# Designing a minibinder against a Bacteroidota DUF4288 domain-containing protein

Target sequence: MTKLPEGMNWYLAKLVYQIVTGEGRHMPQFDIQYRLIRAEDTSWALEKAQILGKMGETSFSNVKNELVRWKFLAVEDISRIASLDDGEQVYGQIVEPGDPGEYVAMTRAKARRILEARAIGE

Starting minibinder: RYEDLDLNLKIRRSDSDPFFAVRISVSDDFDGGFERAEVTGPDGETYTLFVRLLDDDADYVALALEDEDGNLNFFRVYLDDDTIILVIRDN

Predicted complex (target, then binder):
């Protein structure tokens, strides 16, 4: 864990990209990335996060010669991390999904996939 | 093009190194006011600069500078001076 100089804080920045393929006729995909940022305050942490977001834009050609691009949309969230220790919260989000029952089912399916992967890969 | 913003930078890595000069122009053709540039220092070192164009009433621009080793330095570059001095440090 990198030590934190006096006067500095840790921030967690949520960067959102849209993945665009070809002329945009494909189903849109989104990439959510989290970055740890050292800064003296939230304003500067946000400026650093925005630069990092643009720097993370990339592109390549797929097997159909279509350009696949990561287009940076925004820093969706930035928050100070009070402590980087075992068990401390670094990120939280309250959501109100349109279909709570489906949300619960998907959450449990994702959790079970983690358990099944451990059983196979052990 | 949002507008031409010319930045005259003097960059060095250590107190014993000479400065080298870099000029960057930012245009609205570069994806929302960001400009990426590669520059070569006096000893042949390559740097990648990223400049973020802020709102019209901002008195600074944000700049990231990446060296060949991948070290990133971030600067708040104030626009009230013709020449801006940047000192690069290892992260």
């Amino acid at each position: 864990m990198t030590k934190l100089p006096e006067g500095m804080n840790w921030y967690l920045a949520k960067l959102v990209y849209q993945i665009v393929t070809g002329e945009g006729r494909h189903m849109p995909q989104f990439d959510i990335q989290y970055r740890l940022i050292r800064a003296e305050d939230t304003s500067w942490a946000l400026e650093k996060a925005q630069i990092l977001g643009k720097m993370g834009e990339t592109s390549f050609s797929n097997v159909k010669n279509e350009l696949v691009r990561w287009k940076f949309l925004a820093v969706e969230d930035i928050s100070r991390i009070a402590s980087l220790d075992d068990g401390e919260q670094v990120y939280g989000q309250i959501v109100e999904p349109g279909d709570p029952g489906e949300y619960v089912a998907m959450t449990r399916a994702k959790a079970r996939r983690i358990l099944e992967a451990r059983a196979i890969g052990e | 093009r949002y507008e031409d913003l010319d930045l005259n930078l003097k960059i060095r890595r250590s107190d014993s190194d000479p400065f080298f000069a870099v000029r960057i122009s930012v245009s609205d053709d570069f994806d929302g006011g960001f400009e990426r540039a590669e520059v070569t220092g006096p000893d042949g070192e390559t740097y990648t600069l990223f400049v973020r164009l802020l709102d019209d009433d901002a008195d600074y621009v944000a700049l990231a500078l990446e060296d060949e080793d991948g070290n990133l330095n971030f600067f708040r570059v104030y626009l009230d001076d013709d020449t801006i001095i940047l000192v690069i440090r290892d992260n």

Nothing here has been made or tested in a lab: all structures and binding outcomes are computed predictions.

## E66I/R76F

What happens when the binder's Glu66, which grazes the target's Met55, and Arg76, which rests on the target's Trp44, both turn hydrophobic? The calculation disfavors the variant. It finds no reliable binding pose, leaving no contacts to explain why, and the starting sequence remains the working design.

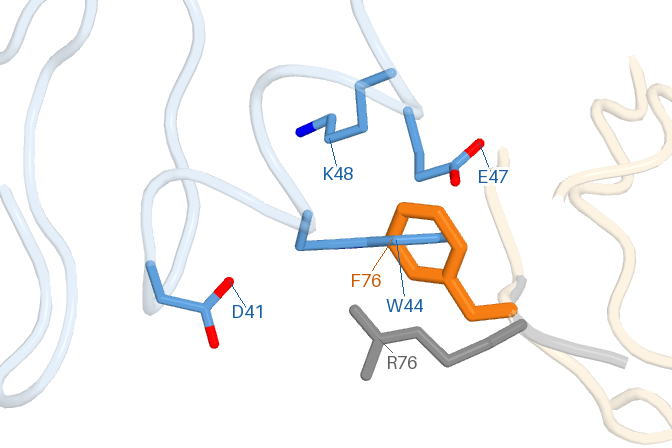
R76F overlaid on the earlier pose near Trp44 and Glu47, with the old side chain gray, the new one orange and target residues blue. These views use one predicted model apiece and draw its polar contacts as dashes; the text goes by what most predictions agree on, which may be fewer bonds.

## Y60K/F75W

Can lysine replace Tyr60, a hydrogen-bond partner of the target's Glu47, while tryptophan replaces Phe75, which skims the target's Trp44? The calculation is essentially indifferent, so the working design stays. Lys60 finds no steady partner, Trp75 still only skims, and the binder's Ala62 and Ala64 lose touch with the target's Ile51.

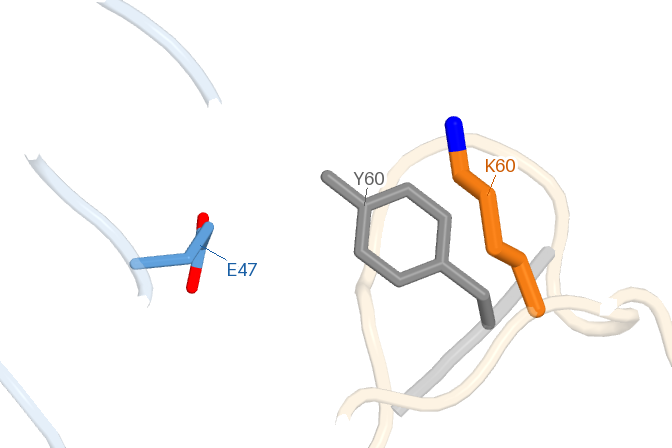
Y60K beside the target's Glu47.

## Y60R/R76Y

What if the binder's Tyr60, bonded to Glu47, and Arg76, lying against Trp44, trade identities? This swap is disfavored and cannot be placed with confidence. The two side chains are apparently not interchangeable.

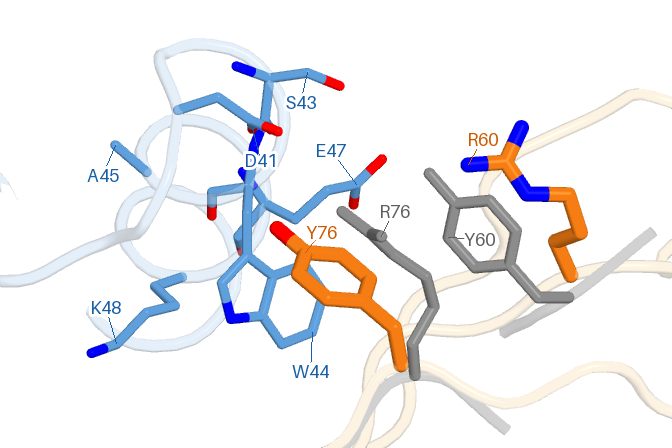
Y60R/R76Y overlaid on the earlier pose near the target's Trp44 and Glu47.

## D31S/F74Y

The binder's Asp31 forms a salt bridge with the target's Lys54, close to the like-charged Glu57, while Phe74 covers the target's Lys48, Ile51 and Leu52. How do serine and tyrosine fare? The calculation disfavors them, and the pose becomes uncertain. Losing the bridge or pushing a hydroxyl into a greasy patch could each be responsible.

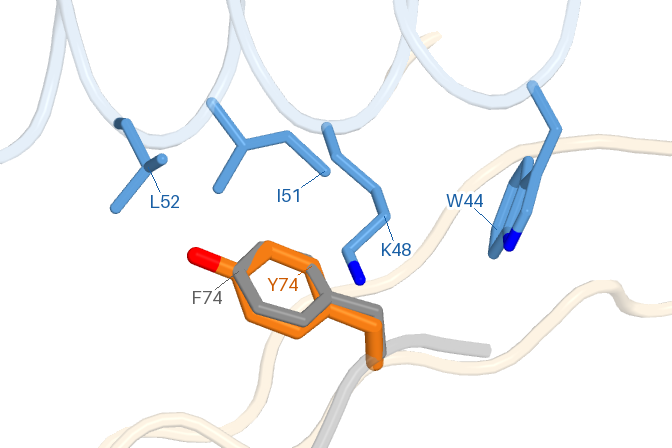
F74Y near the target's Trp44, Lys48, Ile51 and Leu52.

## D31I/A62V

Do branched hydrophobic residues suit the binder's Asp31, paired with Lys54, and Ala62, which touches Trp44 and Ile51? Together they are disfavored. No dependable pose emerges, and neither substitution can be blamed individually.

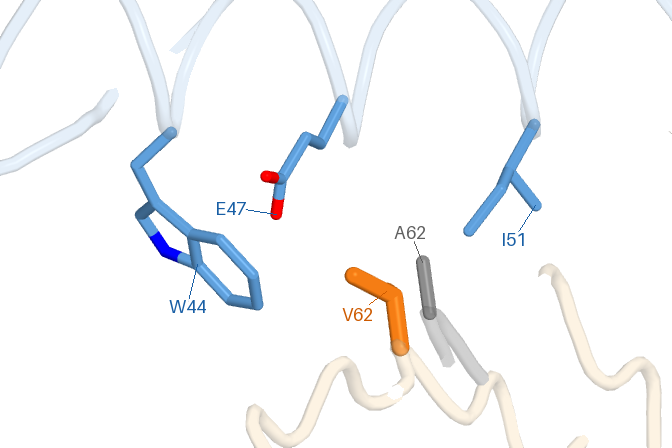
A62V near the target's Trp44, Glu47 and Ile51.

## F50V/A62L

What about shrinking the binder's Phe50, which leans on Met55, while enlarging Ala62 against Trp44 and Ile51? The calculation prefers the working design. The variant has no trustworthy pose, though leucine may be too long for the space at 62.

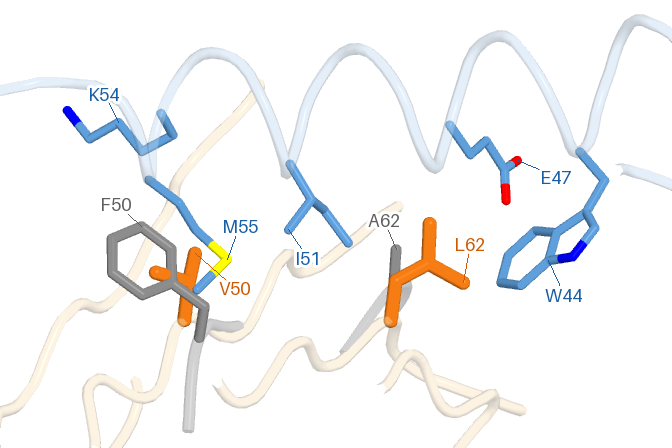
F50V/A62L near the target's Trp44, Ile51 and Met55.

## F50W/L72I

The binder's Phe50 and Leu72 both touch Met55, so what do a larger ring and a shifted branch do? This variant is favored and becomes the working design. Trp50 reaches Lys54 as well as Met55, Ile72 keeps its contact, and Glu66 settles against Met55 too. Fuller packing around the methionine may outweigh two losses: the hydrogen bond from the binder's Arg52 to the target's Gln50, and Ala62's contact with Ile51.

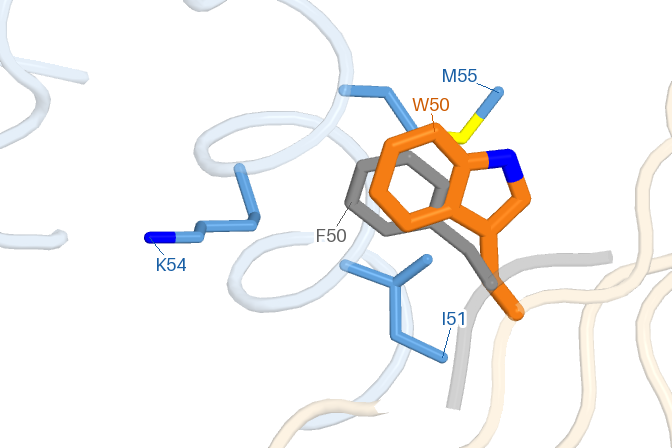
F50W near the target's Ile51, Lys54 and Met55.

## R52L/A62V

The binder's Arg52 forms a salt bridge with Glu47 and lies along Gln50 and Ile51, while Ala62 now touches only Trp44. What do leucine and valine make of these sites? The calculation strongly favors the pair, and both are carried forward.

Leu52 sits against Gln50, Ile51 and Lys54, and Val62 spans Trp44 and Ile51. The binder's Phe34 and Ala64 shift from Ile51 to Met55, its Leu54 gains Gln50 as Phe34 lets go of it, and Arg76 now pairs with Glu47. Enclosing Ile51 in hydrophobic side chains is a plausible explanation. Since A62V was disfavored alongside D31I, its effect cannot be read apart from its company.

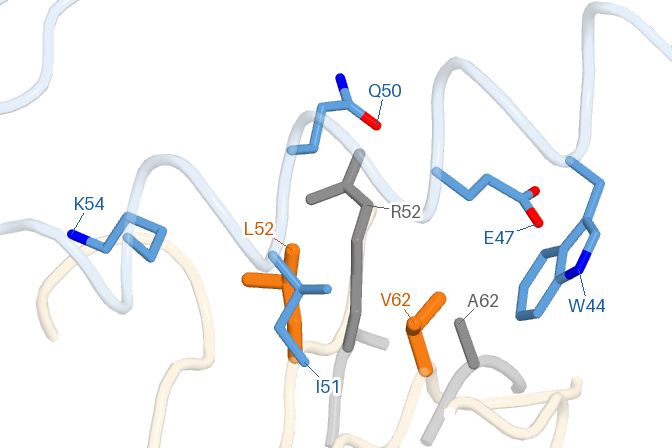
R52L/A62V near the target's Trp44, Glu47, Gln50, Ile51 and Lys54.

## F34Y/R76N

How do tyrosine and asparagine do in place of the binder's Phe34, on Lys54 and Met55, and Arg76, on Trp44 and Glu47? They are heavily disfavored. Tyr34 loses Met55, and Asn76 keeps Trp44 but cannot form the salt bridge. Either loss could account for the drop.

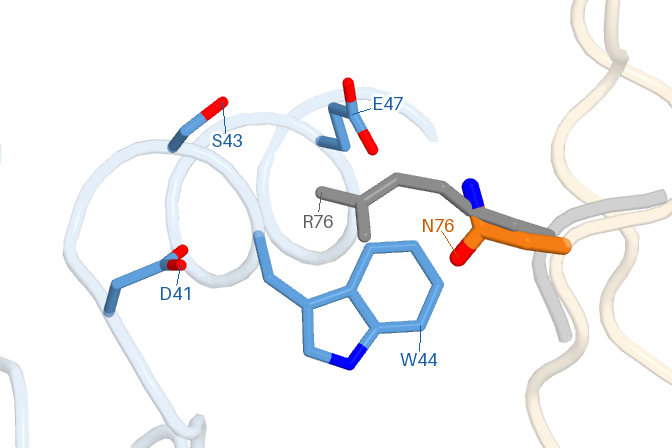
R76N near the target's Trp44 and Glu47.

## Y60N/R76L

The binder's Tyr60 and Arg76 both bond to Glu47; can asparagine and leucine stand in? The calculation disfavors this by a wide margin. Asn60 has no stable contact and Leu76 retains only Trp44, so the likely cost is leaving the glutamate without either polar partner.

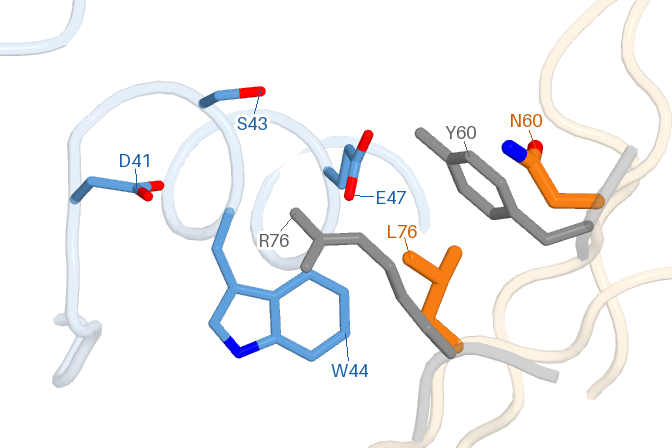
Y60N/R76L near the target's Trp44 and Glu47.

## W50L/Y60R

What follows if the binder's Trp50, now touching just Met55, becomes leucine, and Tyr60, bonded to Glu47, becomes arginine? The variant is disfavored. Arg60 does form a salt bridge with Glu47, and Leu50 touches Ile51 and Met55. However, Phe34 and Ala64 both lose Met55, which may cancel those gains.

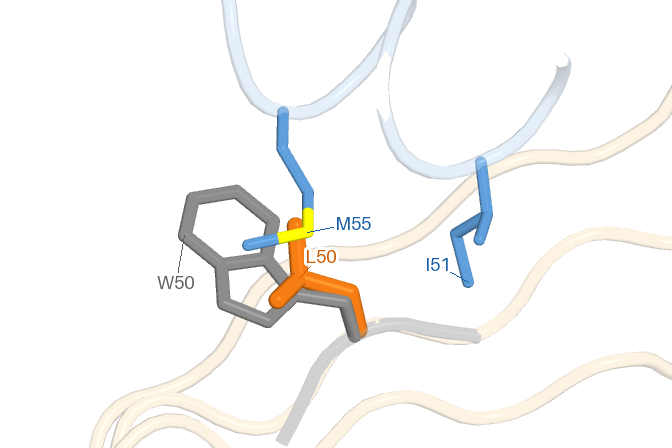
W50L near the target's Ile51 and Met55.

## V62Y/R76L

Is there room for tyrosine where the binder's Val62 meets Trp44 and Ile51, with leucine replacing Arg76 at Trp44 and Glu47? This pairing is strongly disfavored, and its pose is unresolved. The ring may crowd the helix, while leucine forfeits the salt bridge.

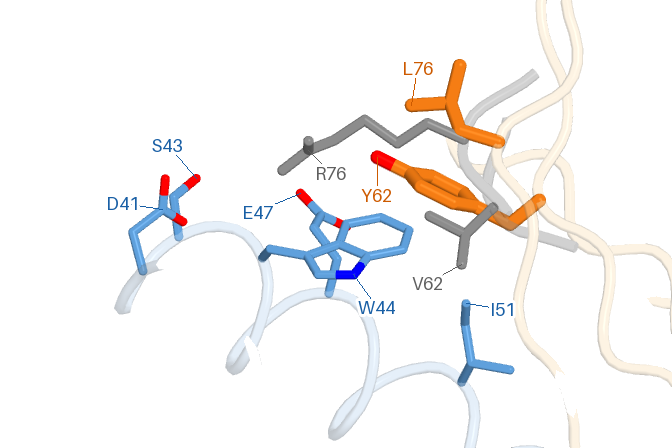
V62Y/R76L overlaid on the earlier pose near the target's Trp44, Glu47 and Ile51.

## D31E/W50S

The binder's Asp31 now only brushes Lys54, and Trp50 rests on Met55. What comes of lengthening the acid and cutting the ring down to serine? The calculation favors this variant, making it the working design.

Glu31 has no lasting contact, and Ser50 still touches Met55. The binder's Arg36 now lies against Met55 and hydrogen-bonds to its backbone, while Ala64 regains Ile51. Removing the ring may give Arg36 access. Size alone is no guide at 50, though, since variants with valine or leucine lost ground and one with tryptophan gained.

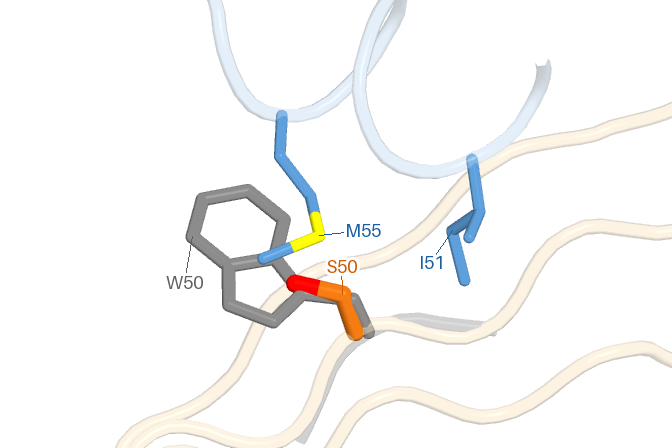
W50S near the target's Ile51 and Met55.

## R1G/S14E

Do the binder's Arg1 and Ser14, loop residues with no steady target contact, respond to glycine and glutamate? The calculation sees little difference, and the substitutions are not kept. Neither new residue engages the target, which probably explains the tie.

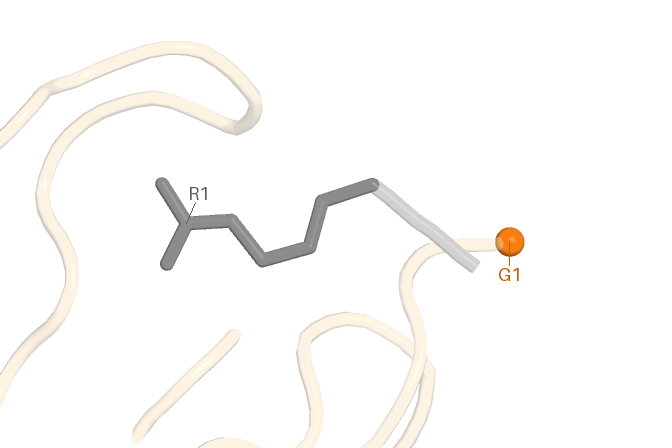
R1G with the old binder overlaid on the new pose and no target residue nearby.

## A37R/E38D

What about arginine and aspartate for the binder's Ala37 and Glu38, strand residues that make no persistent contact? The result is neither favored nor disfavored, leaving the working design unchanged. Although next in sequence to Arg36, both stay clear of the target.

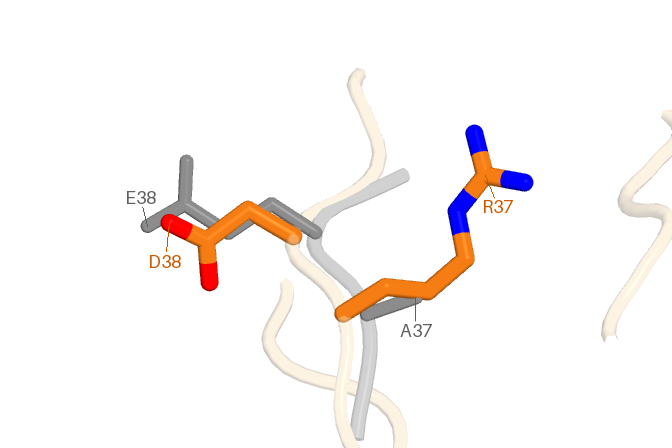
A37R/E38D with no target residue close enough to draw.

## F34E/V62K

Can charges replace the binder's Phe34, against Lys54 and Met55, and Val62, against Trp44 and Ile51? The calculation comes down hard against them and settles on no convincing pose. Burying charged groups against hydrophobic side chains is the probable penalty.

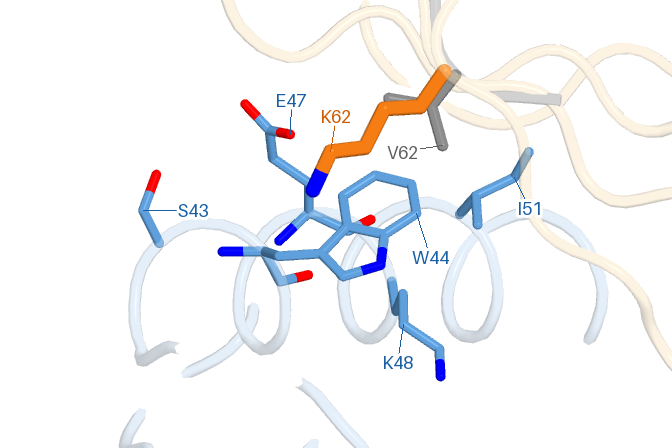
V62K overlaid on the earlier pose near the target's Trp44, Glu47 and Ile51.

## F34L/R36K

How do conservative substitutions fare at the binder's Phe34, on Lys54 and Met55, and Arg36, bonded to the Met55 backbone? They are disfavored. Leu34 keeps both contacts and adds Ile51, but Lys36 loses the hydrogen bond and only grazes Met55. That suggests arginine's reach and guanidinium group matter, although the ring at 34 may also be missed.

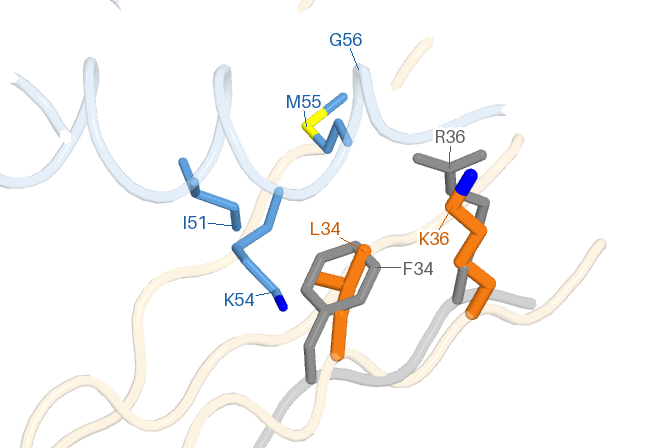
F34L/R36K near the target's Ile51, Lys54, Met55 and Gly56.

## L52F/R76M

What if phenylalanine replaces the binder's Leu52, on Gln50 and Ile51, and methionine replaces Arg76, on Trp44 and Glu47? The variant is sharply disfavored and has no well-defined pose. The ring may fit poorly, and methionine cannot pair with the glutamate.

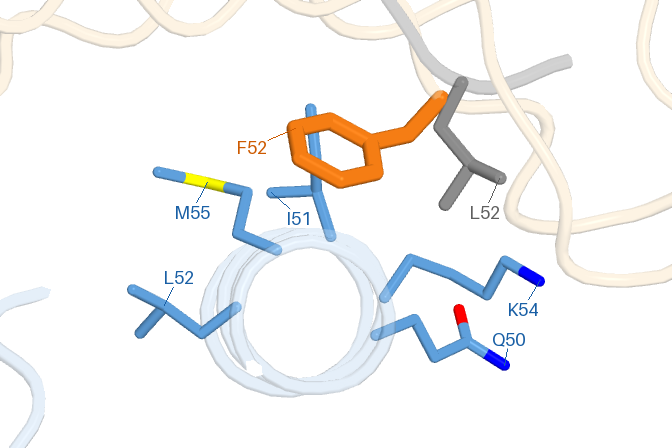
L52F overlaid on the earlier pose near the target's Gln50, Ile51 and Lys54.

## The best design and what the target wants

The best design carries D31E/F50S/R52L/A62V/L72I. The calculation favors it greatly over the start and models its interface with confidence.

Final sequence: RYEDLDLNLKIRRSDSDPFFAVRISVSDDFEGGFERAEVTGPDGETYTLSVLLLDDDADYVVLALEDEDGNINFFRVYLDDDTIILVIRDN

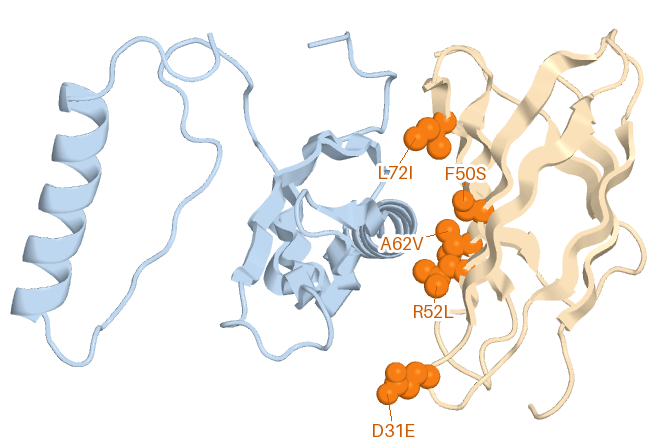
The final complex, with the target pale blue, the binder pale orange and the side chains that differ from the start as orange spheres.

The predictions favor a binder whose strands cover the target helix from Trp44 to Met55. At the center, they favor medium-sized aliphatic residues around the target's Ile51: Leu52 and Val62, introduced together. The binder's Ala64 and Phe74 complete this patch, with Phe74 also reaching Trp44, Lys48 and Leu52 on the target.

At one end, the target's Glu47 is best served by the binder's Arg76 and Tyr60, with Leu54 alongside. Every variant that replaced Arg76 was disfavored, though each carried a second substitution, whereas Tyr60 could be lost in one variant at no clear cost. At the other end, the predictions favor Phe34 and a small Ser50 against Met55, with Arg36 bonding to its backbone.

They argue against bulky or charged residues at binder position 62, polar groups at 34, and giving up either arginine at 36 or 76. Substitutions away from the interface made little predicted difference.